Designing a nanobody against a CggR N-terminal DNA binding domain-containing protein

The target, a CggR N-terminal DNA binding domain-containing protein from Euryarchaeota: MIEKVRSEIELMQRHIEVLRTVVAHQPIGIMKLSELLDLPFHRIRYSLRVLEQMGYIRASSSGAVATEQAQDLLANLNTELEAMEKLLESMKQE

The starting nanobody, numbered sequentially along its chain: EVQLVESGGGLVQAGGSLRLSCVASGIISDEIVMAWYRQPPGNERDWVATIFGDNLNYADSVKGRFTVSRDNAKNTLYLQMNSLEPEDTATYYCWDMKSNIWGQGTLVTVSS

All structures and binding outcomes here are computed predictions, and none has been measured.

1. What happens when the binder takes T50→V and N100→W together? T50 in CDR2 hydrogen-bonds to target Q71, and N100 in CDR3 rests against target N78. Predicted binding is sharply reduced relative to the parent (the best design so far, here the starting one), and no reliable placement emerges. Valine lacks threonine's hydrogen-bonding hydroxyl, and tryptophan may crowd the target helix, so either swap could be responsible.

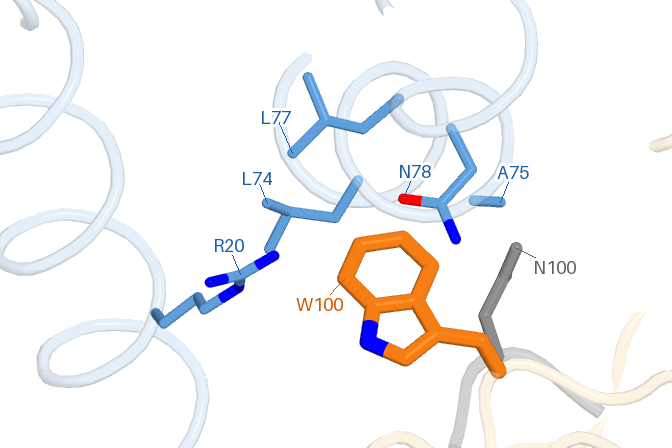
N100→W laid onto the parent's pose near target R20, L74, A75, L77 and N78, with the old side chain gray, the new one orange and target residues blue. Dashes in these pictures mark polar contacts in a single prediction; only those that persist from model to model count as bonds in the text.

2. How does the binder fare with A59→D, at a CDR2 position that only grazes target E68? The calculation strongly disfavors the swap and cannot settle on a bound arrangement. Aspartate is larger than alanine and adds a negative charge near E68, which already has the binder's D60 close by. Crowding and repulsion are both plausible causes.

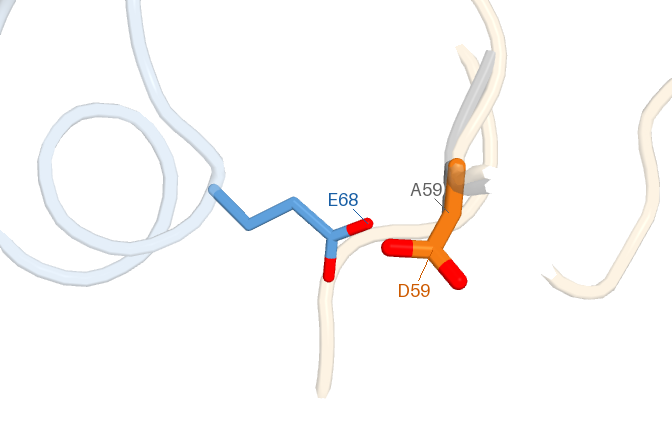
A59→D laid onto the parent's pose beside target E68.

3. What does F52→H do in CDR2, where the binder's phenylalanine lies against target A24 and H25? Predicted binding is essentially unchanged, so the parent stays. Histidine keeps the contact with A24 and adds a hydrogen bond to its backbone, but loses the packing against H25. The smaller, more polar ring seems to gain about as much as it gives up.

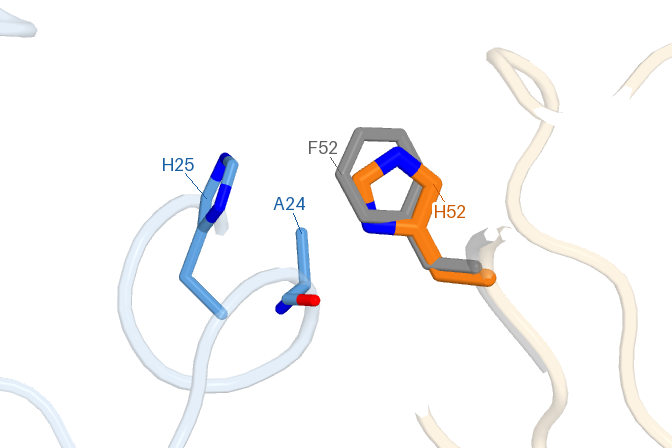
F52→H with target A24 and H25.

4. What comes of A59→Y, which puts an aromatic ring where the binder's alanine brushes target E68? Predicted binding is greatly reduced, and the model finds no convincing docking. Tyrosine is uncharged, so charge repulsion cannot explain both this result and the aspartate one. The simpler inference is that there is little room here for more than a methyl group.

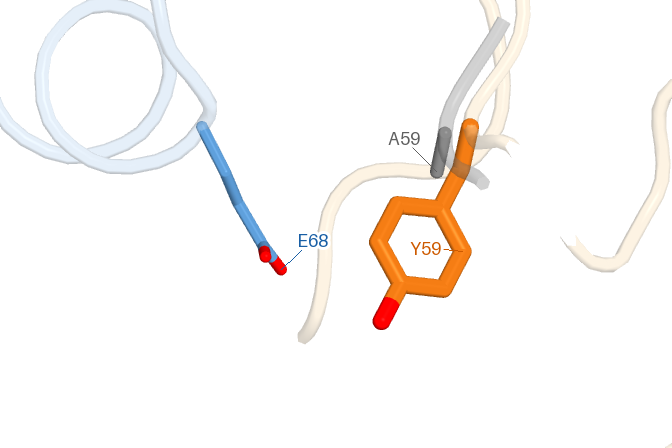
A59→Y beside target E68.

5. How does F52→W compare with the binder's phenylalanine, which contacts target A24 and H25? This design is heavily disfavored by the calculation, and its position on the target is uncertain. Since histidine is tolerated, the site appears to accept a single ring, while tryptophan's fused rings may be too large to let the loop sit close.

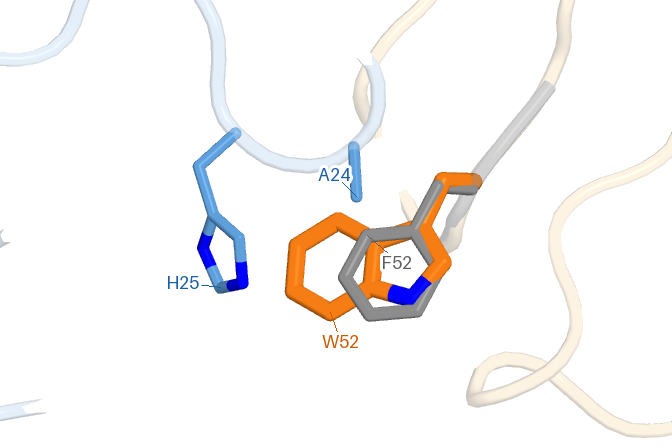
F52→W with target A24 and H25.

6. What is the effect of N55→T, at a CDR2 residue that hydrogen-bonds to the backbone of target A24 and Q26? Predicted binding is much reduced, with no dependable model of the complex. Threonine is polar too, but its short, branched side chain probably cannot reproduce the reach and geometry of asparagine's amide. Asparagine may also suit the shape of the binder's turn.

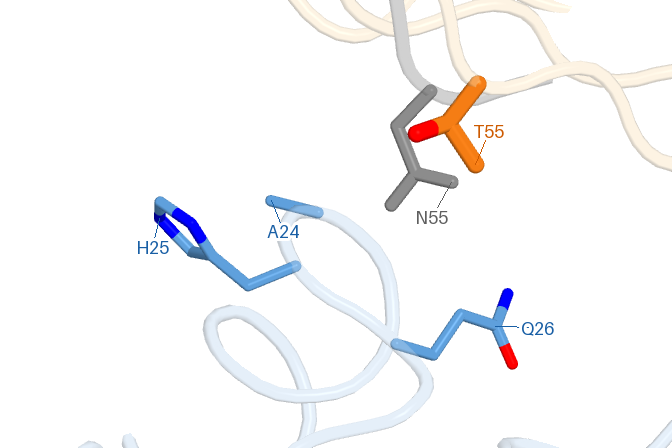
N55→T with target A24, H25 and Q26.

7. What follows from M97→F in CDR3, where the binder's methionine leans on target R20? The calculation disfavors it by a wide margin and leaves the binding mode unresolved. Both residues are hydrophobic, but methionine is slender and flexible. A rigid ring may be unable to follow the same path along the arginine.

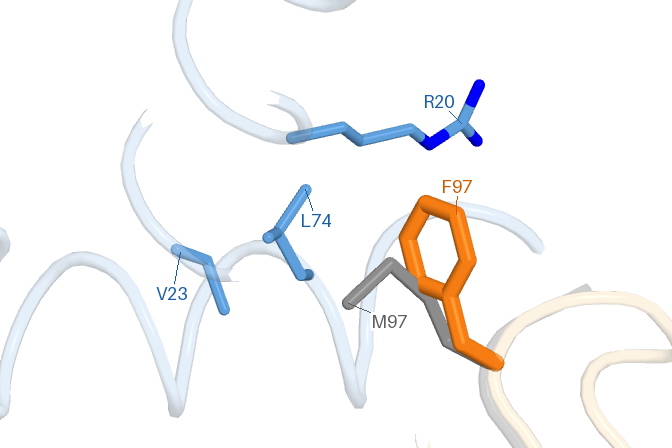
M97→F laid onto the parent's pose near target R20, V23 and L74.

8. How does N100→S change things, given that this CDR3 asparagine touches target N78? Predicted binding is improved, and this design becomes the parent. Serine still contacts N78, and elsewhere the binder's W47 gains a backbone hydrogen bond to target D72. The smaller side chain may let the nanobody settle a little differently against the helix.

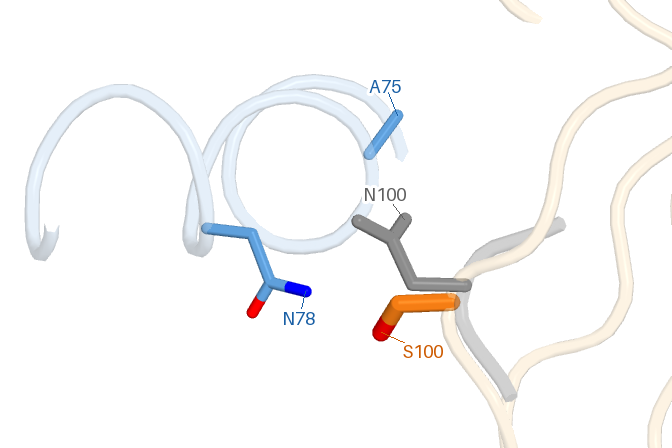
N100→S with target A75 and N78.

9. What do N55→Y and A59→L do in combination? In the binder, N55 bonds to the backbone of target A24 and Q26, while A59 just reaches target E68. Predicted binding is severely reduced, and no trustworthy complex is found. Tyrosine removes the amide, and leucine adds bulk at a seemingly tight spot. This design alone cannot divide the blame.

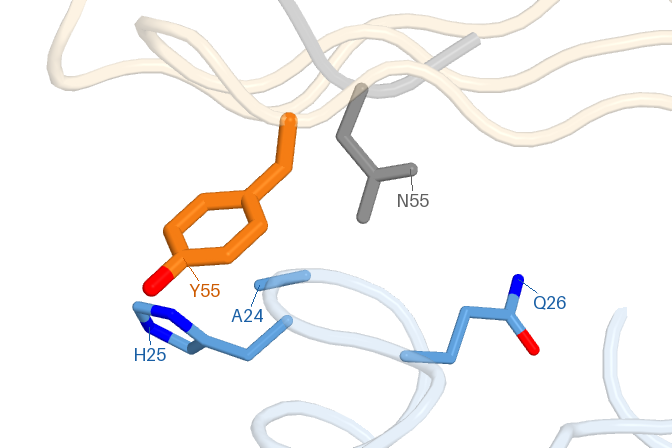
N55→Y with target A24, H25 and Q26.

10. What about V33→L together with N57→L? The binder's V33 in CDR1 sits against target A24, and its N57 in CDR2 against target Q26. The pair is strongly disfavored by the calculation, which cannot place the nanobody with any certainty. Leucine at 33 could overfill a close contact, while leucine at 57 removes a polar neighbor of the glutamine. Neither effect is isolated.

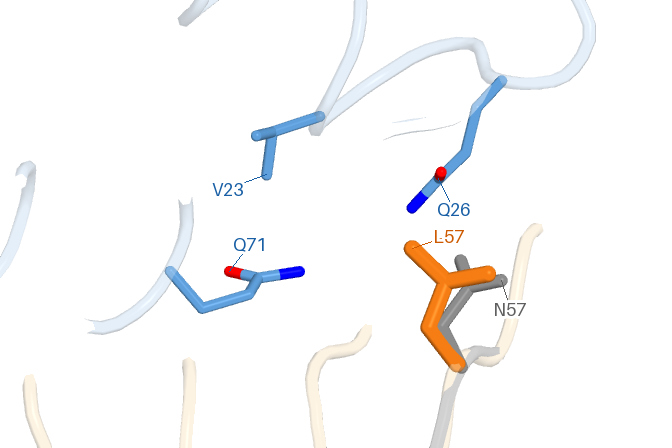
N57→L laid onto the parent's pose near target V23, Q26 and Q71.

11. Where do N55→H and N57→D lead, when these binder asparagines respectively bond to the backbone of target A24 and Q26 and rest on Q26? Predicted binding is far lower than the parent's, and the docking is unreliable. Histidine can form hydrogen bonds, though with a different geometry, and aspartate introduces a charge that may be costly to bury. Either or both could matter.

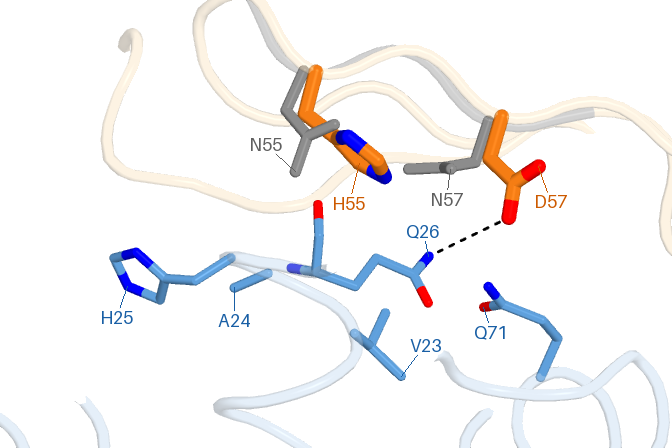
N55→H and N57→D with target V23, A24, H25, Q26 and Q71.

12. How do N55→I and S100→R fare? The binder's N55 holds the backbone of target A24 and Q26, and its S100 meets target N78. The calculation heavily disfavors this design and yields no clear bound arrangement. Isoleucine's side chain cannot hydrogen-bond, and arginine is long and charged where a small residue has been favored. Losing N55 might be enough, so arginine's own effect is unknown.

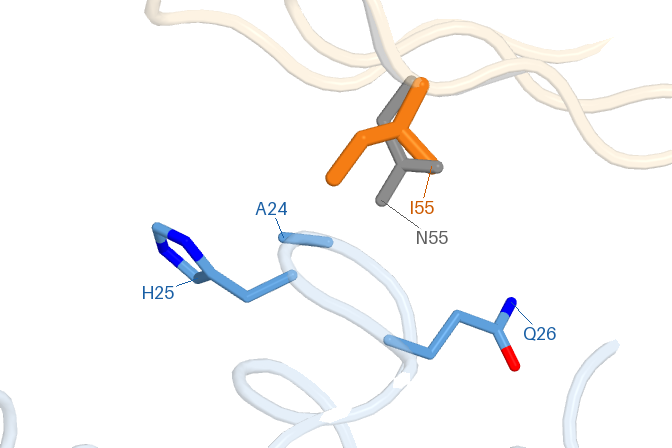
N55→I laid onto the parent's pose near target A24, H25 and Q26.

13. What does A59→L do by itself, replacing the binder's light touch on target E68? Predicted binding is reduced, though less drastically than when N55→Y accompanies it. Leucine makes fuller contact with E68, but the binder's D60 loses its backbone hydrogen bond to that residue. D60's charge also moves away from E68, yet any relief from repulsion evidently falls short. The added bulk probably pushes this stretch of the binder off the target.

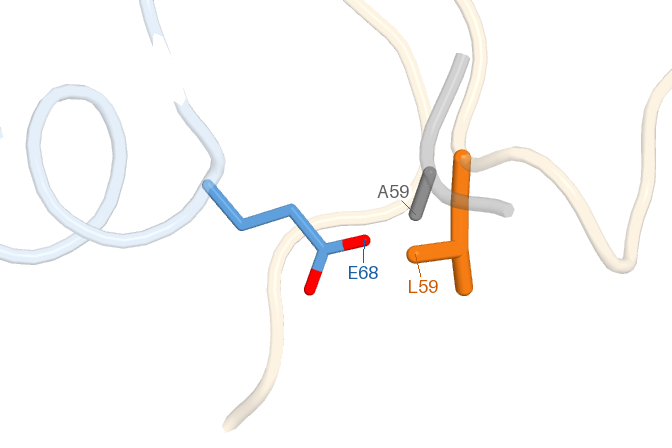
A59→L beside target E68.

14. What is the result of I32→N in CDR1 with K98→Q in CDR3, two binder positions without lasting target contact? The calculation favors the pair, and both swaps pass into the new parent. Neither new residue touches the target steadily, and the binder's M97 loses a contact with target V23, so the contacts do not explain the gain. A change in loop shape or charge is possible, but neither swap can be credited alone.

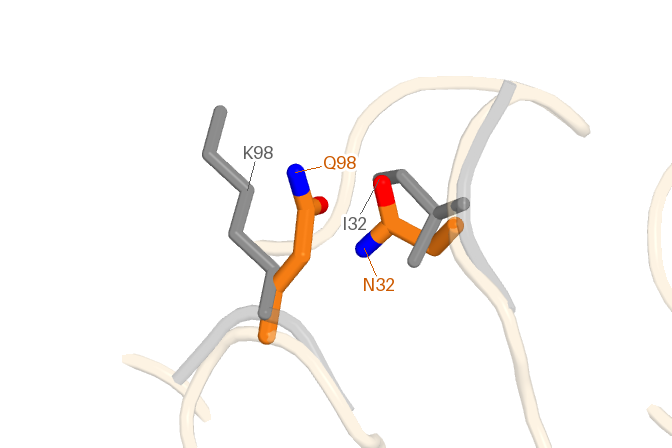
I32→N and K98→Q, with no target residue close enough to draw.

15. How does F52→W behave in this parent, where the binder's F52 still lies against target A24 and H25? Once again, predicted binding is greatly reduced and no credible placement appears. The same result in a different background supports the idea of a size limit at this position.

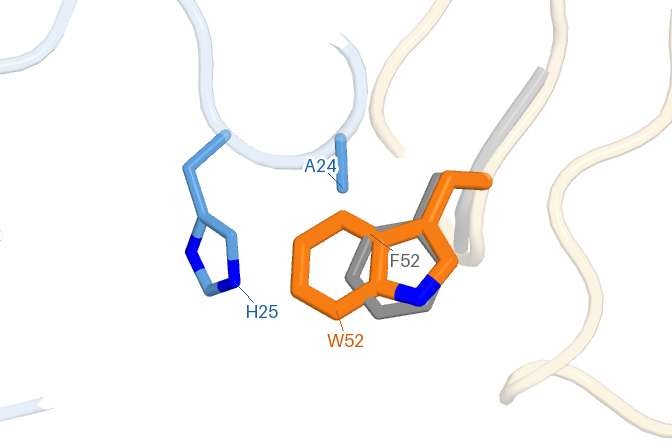
F52→W with target A24 and H25.

16. What does the charge reversal E31→K do at a CDR1 position with no regular target contact? Predicted binding is about the same, and the parent is kept. Lysine makes no steady contact either, so this position is probably too far from the target for its charge to matter much.

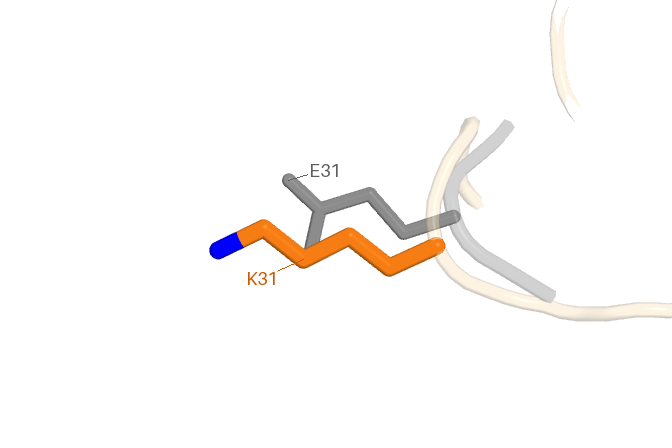
E31→K, with no target residue close enough to draw.

17. And L56→I, at a CDR2 residue that has no consistent contact with the target? The swap is favored by the calculation and is carried forward. Isoleucine also stays clear of the target, so no direct contact accounts for this. It sits between the binder's N55 and N57, and its branching near the backbone might help position them.

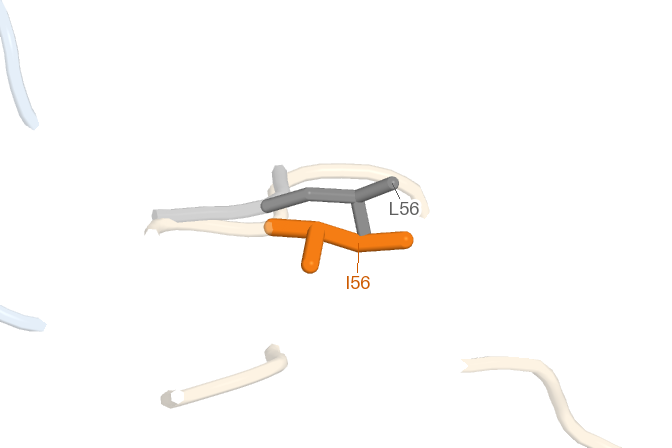
L56→I, with no target residue close enough to draw.

18. What happens with N57→S and M97→E, where the binder's N57 contacts target Q26 and its M97 contacts target R20? Predicted binding is reduced, and the parent stands. Serine gains a hydrogen bond to Q26, while glutamate lies against R20 without a modelled salt bridge. Losing methionine's nonpolar surface may outweigh the new bond, although the two swaps cannot be separated.

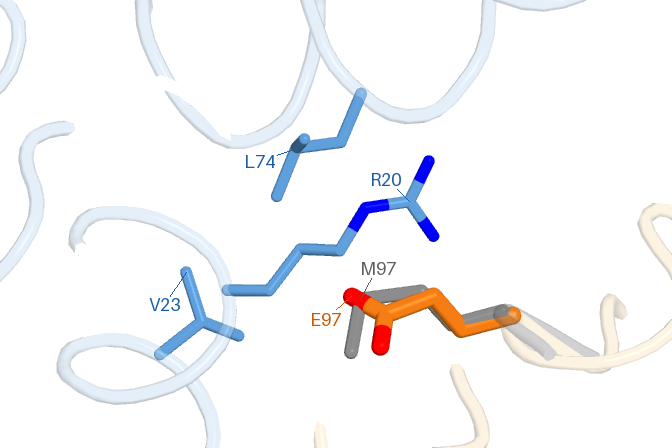
M97→E with target R20, V23 and L74.

19. How does M97→I compare with the binder's methionine resting on target R20? Predicted binding is sharply reduced. Isoleucine only skims R20 and target L74, probably because its shorter, branched chain lacks methionine's reach. Together with the phenylalanine result, this suggests that shape matters here and that hydrophobicity alone is not enough.

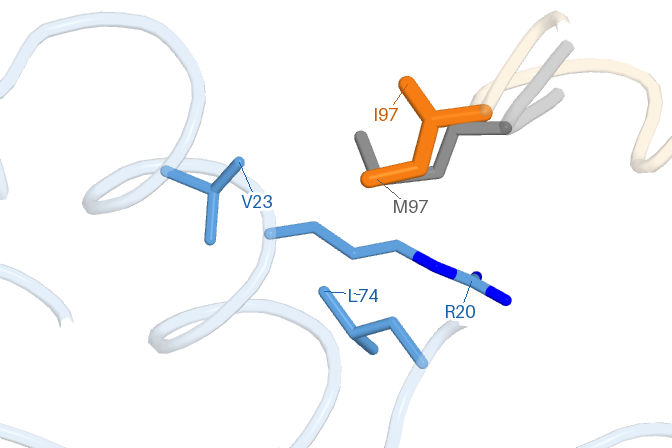
M97→I with target R20, V23 and L74.

The best design overall is design 17, which carries I32→N, L56→I, K98→Q and N100→S. Its predicted binding is much improved over the start, and its modelled interface is moderately confident.

Its sequence: EVQLVESGGGLVQAGGSLRLSCVASGIISDENVMAWYRQPPGNERDWVATIFGDNINYADSVKGRFTVSRDNAKNTLYLQMNSLEPEDTATYYCWDMQSSIWGQGTLVTVSS

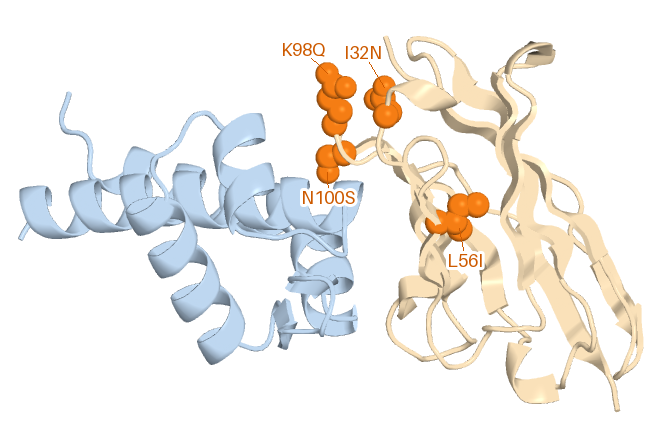
The whole final complex, with the target pale blue, the binder pale orange and the side chains that differ from the start as orange spheres.

So what does this target want from a binder? Around target A24, H25 and Q26, the predictions favor an asparagine at binder position 55 to hydrogen-bond with the backbone. Every design replacing it is strongly disfavored, though only threonine is tried alone. Position 52 suits a single ring, phenylalanine or histidine. V33 and N57 complete this patch, and their individual importance is unresolved. Against target R20, the calculation prefers a long, flexible methionine at 97.

Along the target helix from E68 to N78, the binder's Y37 and T50 hydrogen-bond to Q71, and the backbone of its D60 to E68. Aromatic residues supply much of the packing: binder W47 meets E68 and Q71, W95 meets L74 and A75, and Y37 and W102 also cover A75. None of these aromatics is varied, so their role is read from the model alone. The predictions favor small side chains beside this helix, with alanine at 59 and serine at 100.

The calculation argues against enlarging position 59, putting tryptophan at 52, or using phenylalanine or isoleucine at 97. An added contact is no guarantee of better predicted binding, and most of the retained swaps lie at loop positions with no steady target contact. Overall, the predictions favor preserving the existing contacts and making modest changes around them.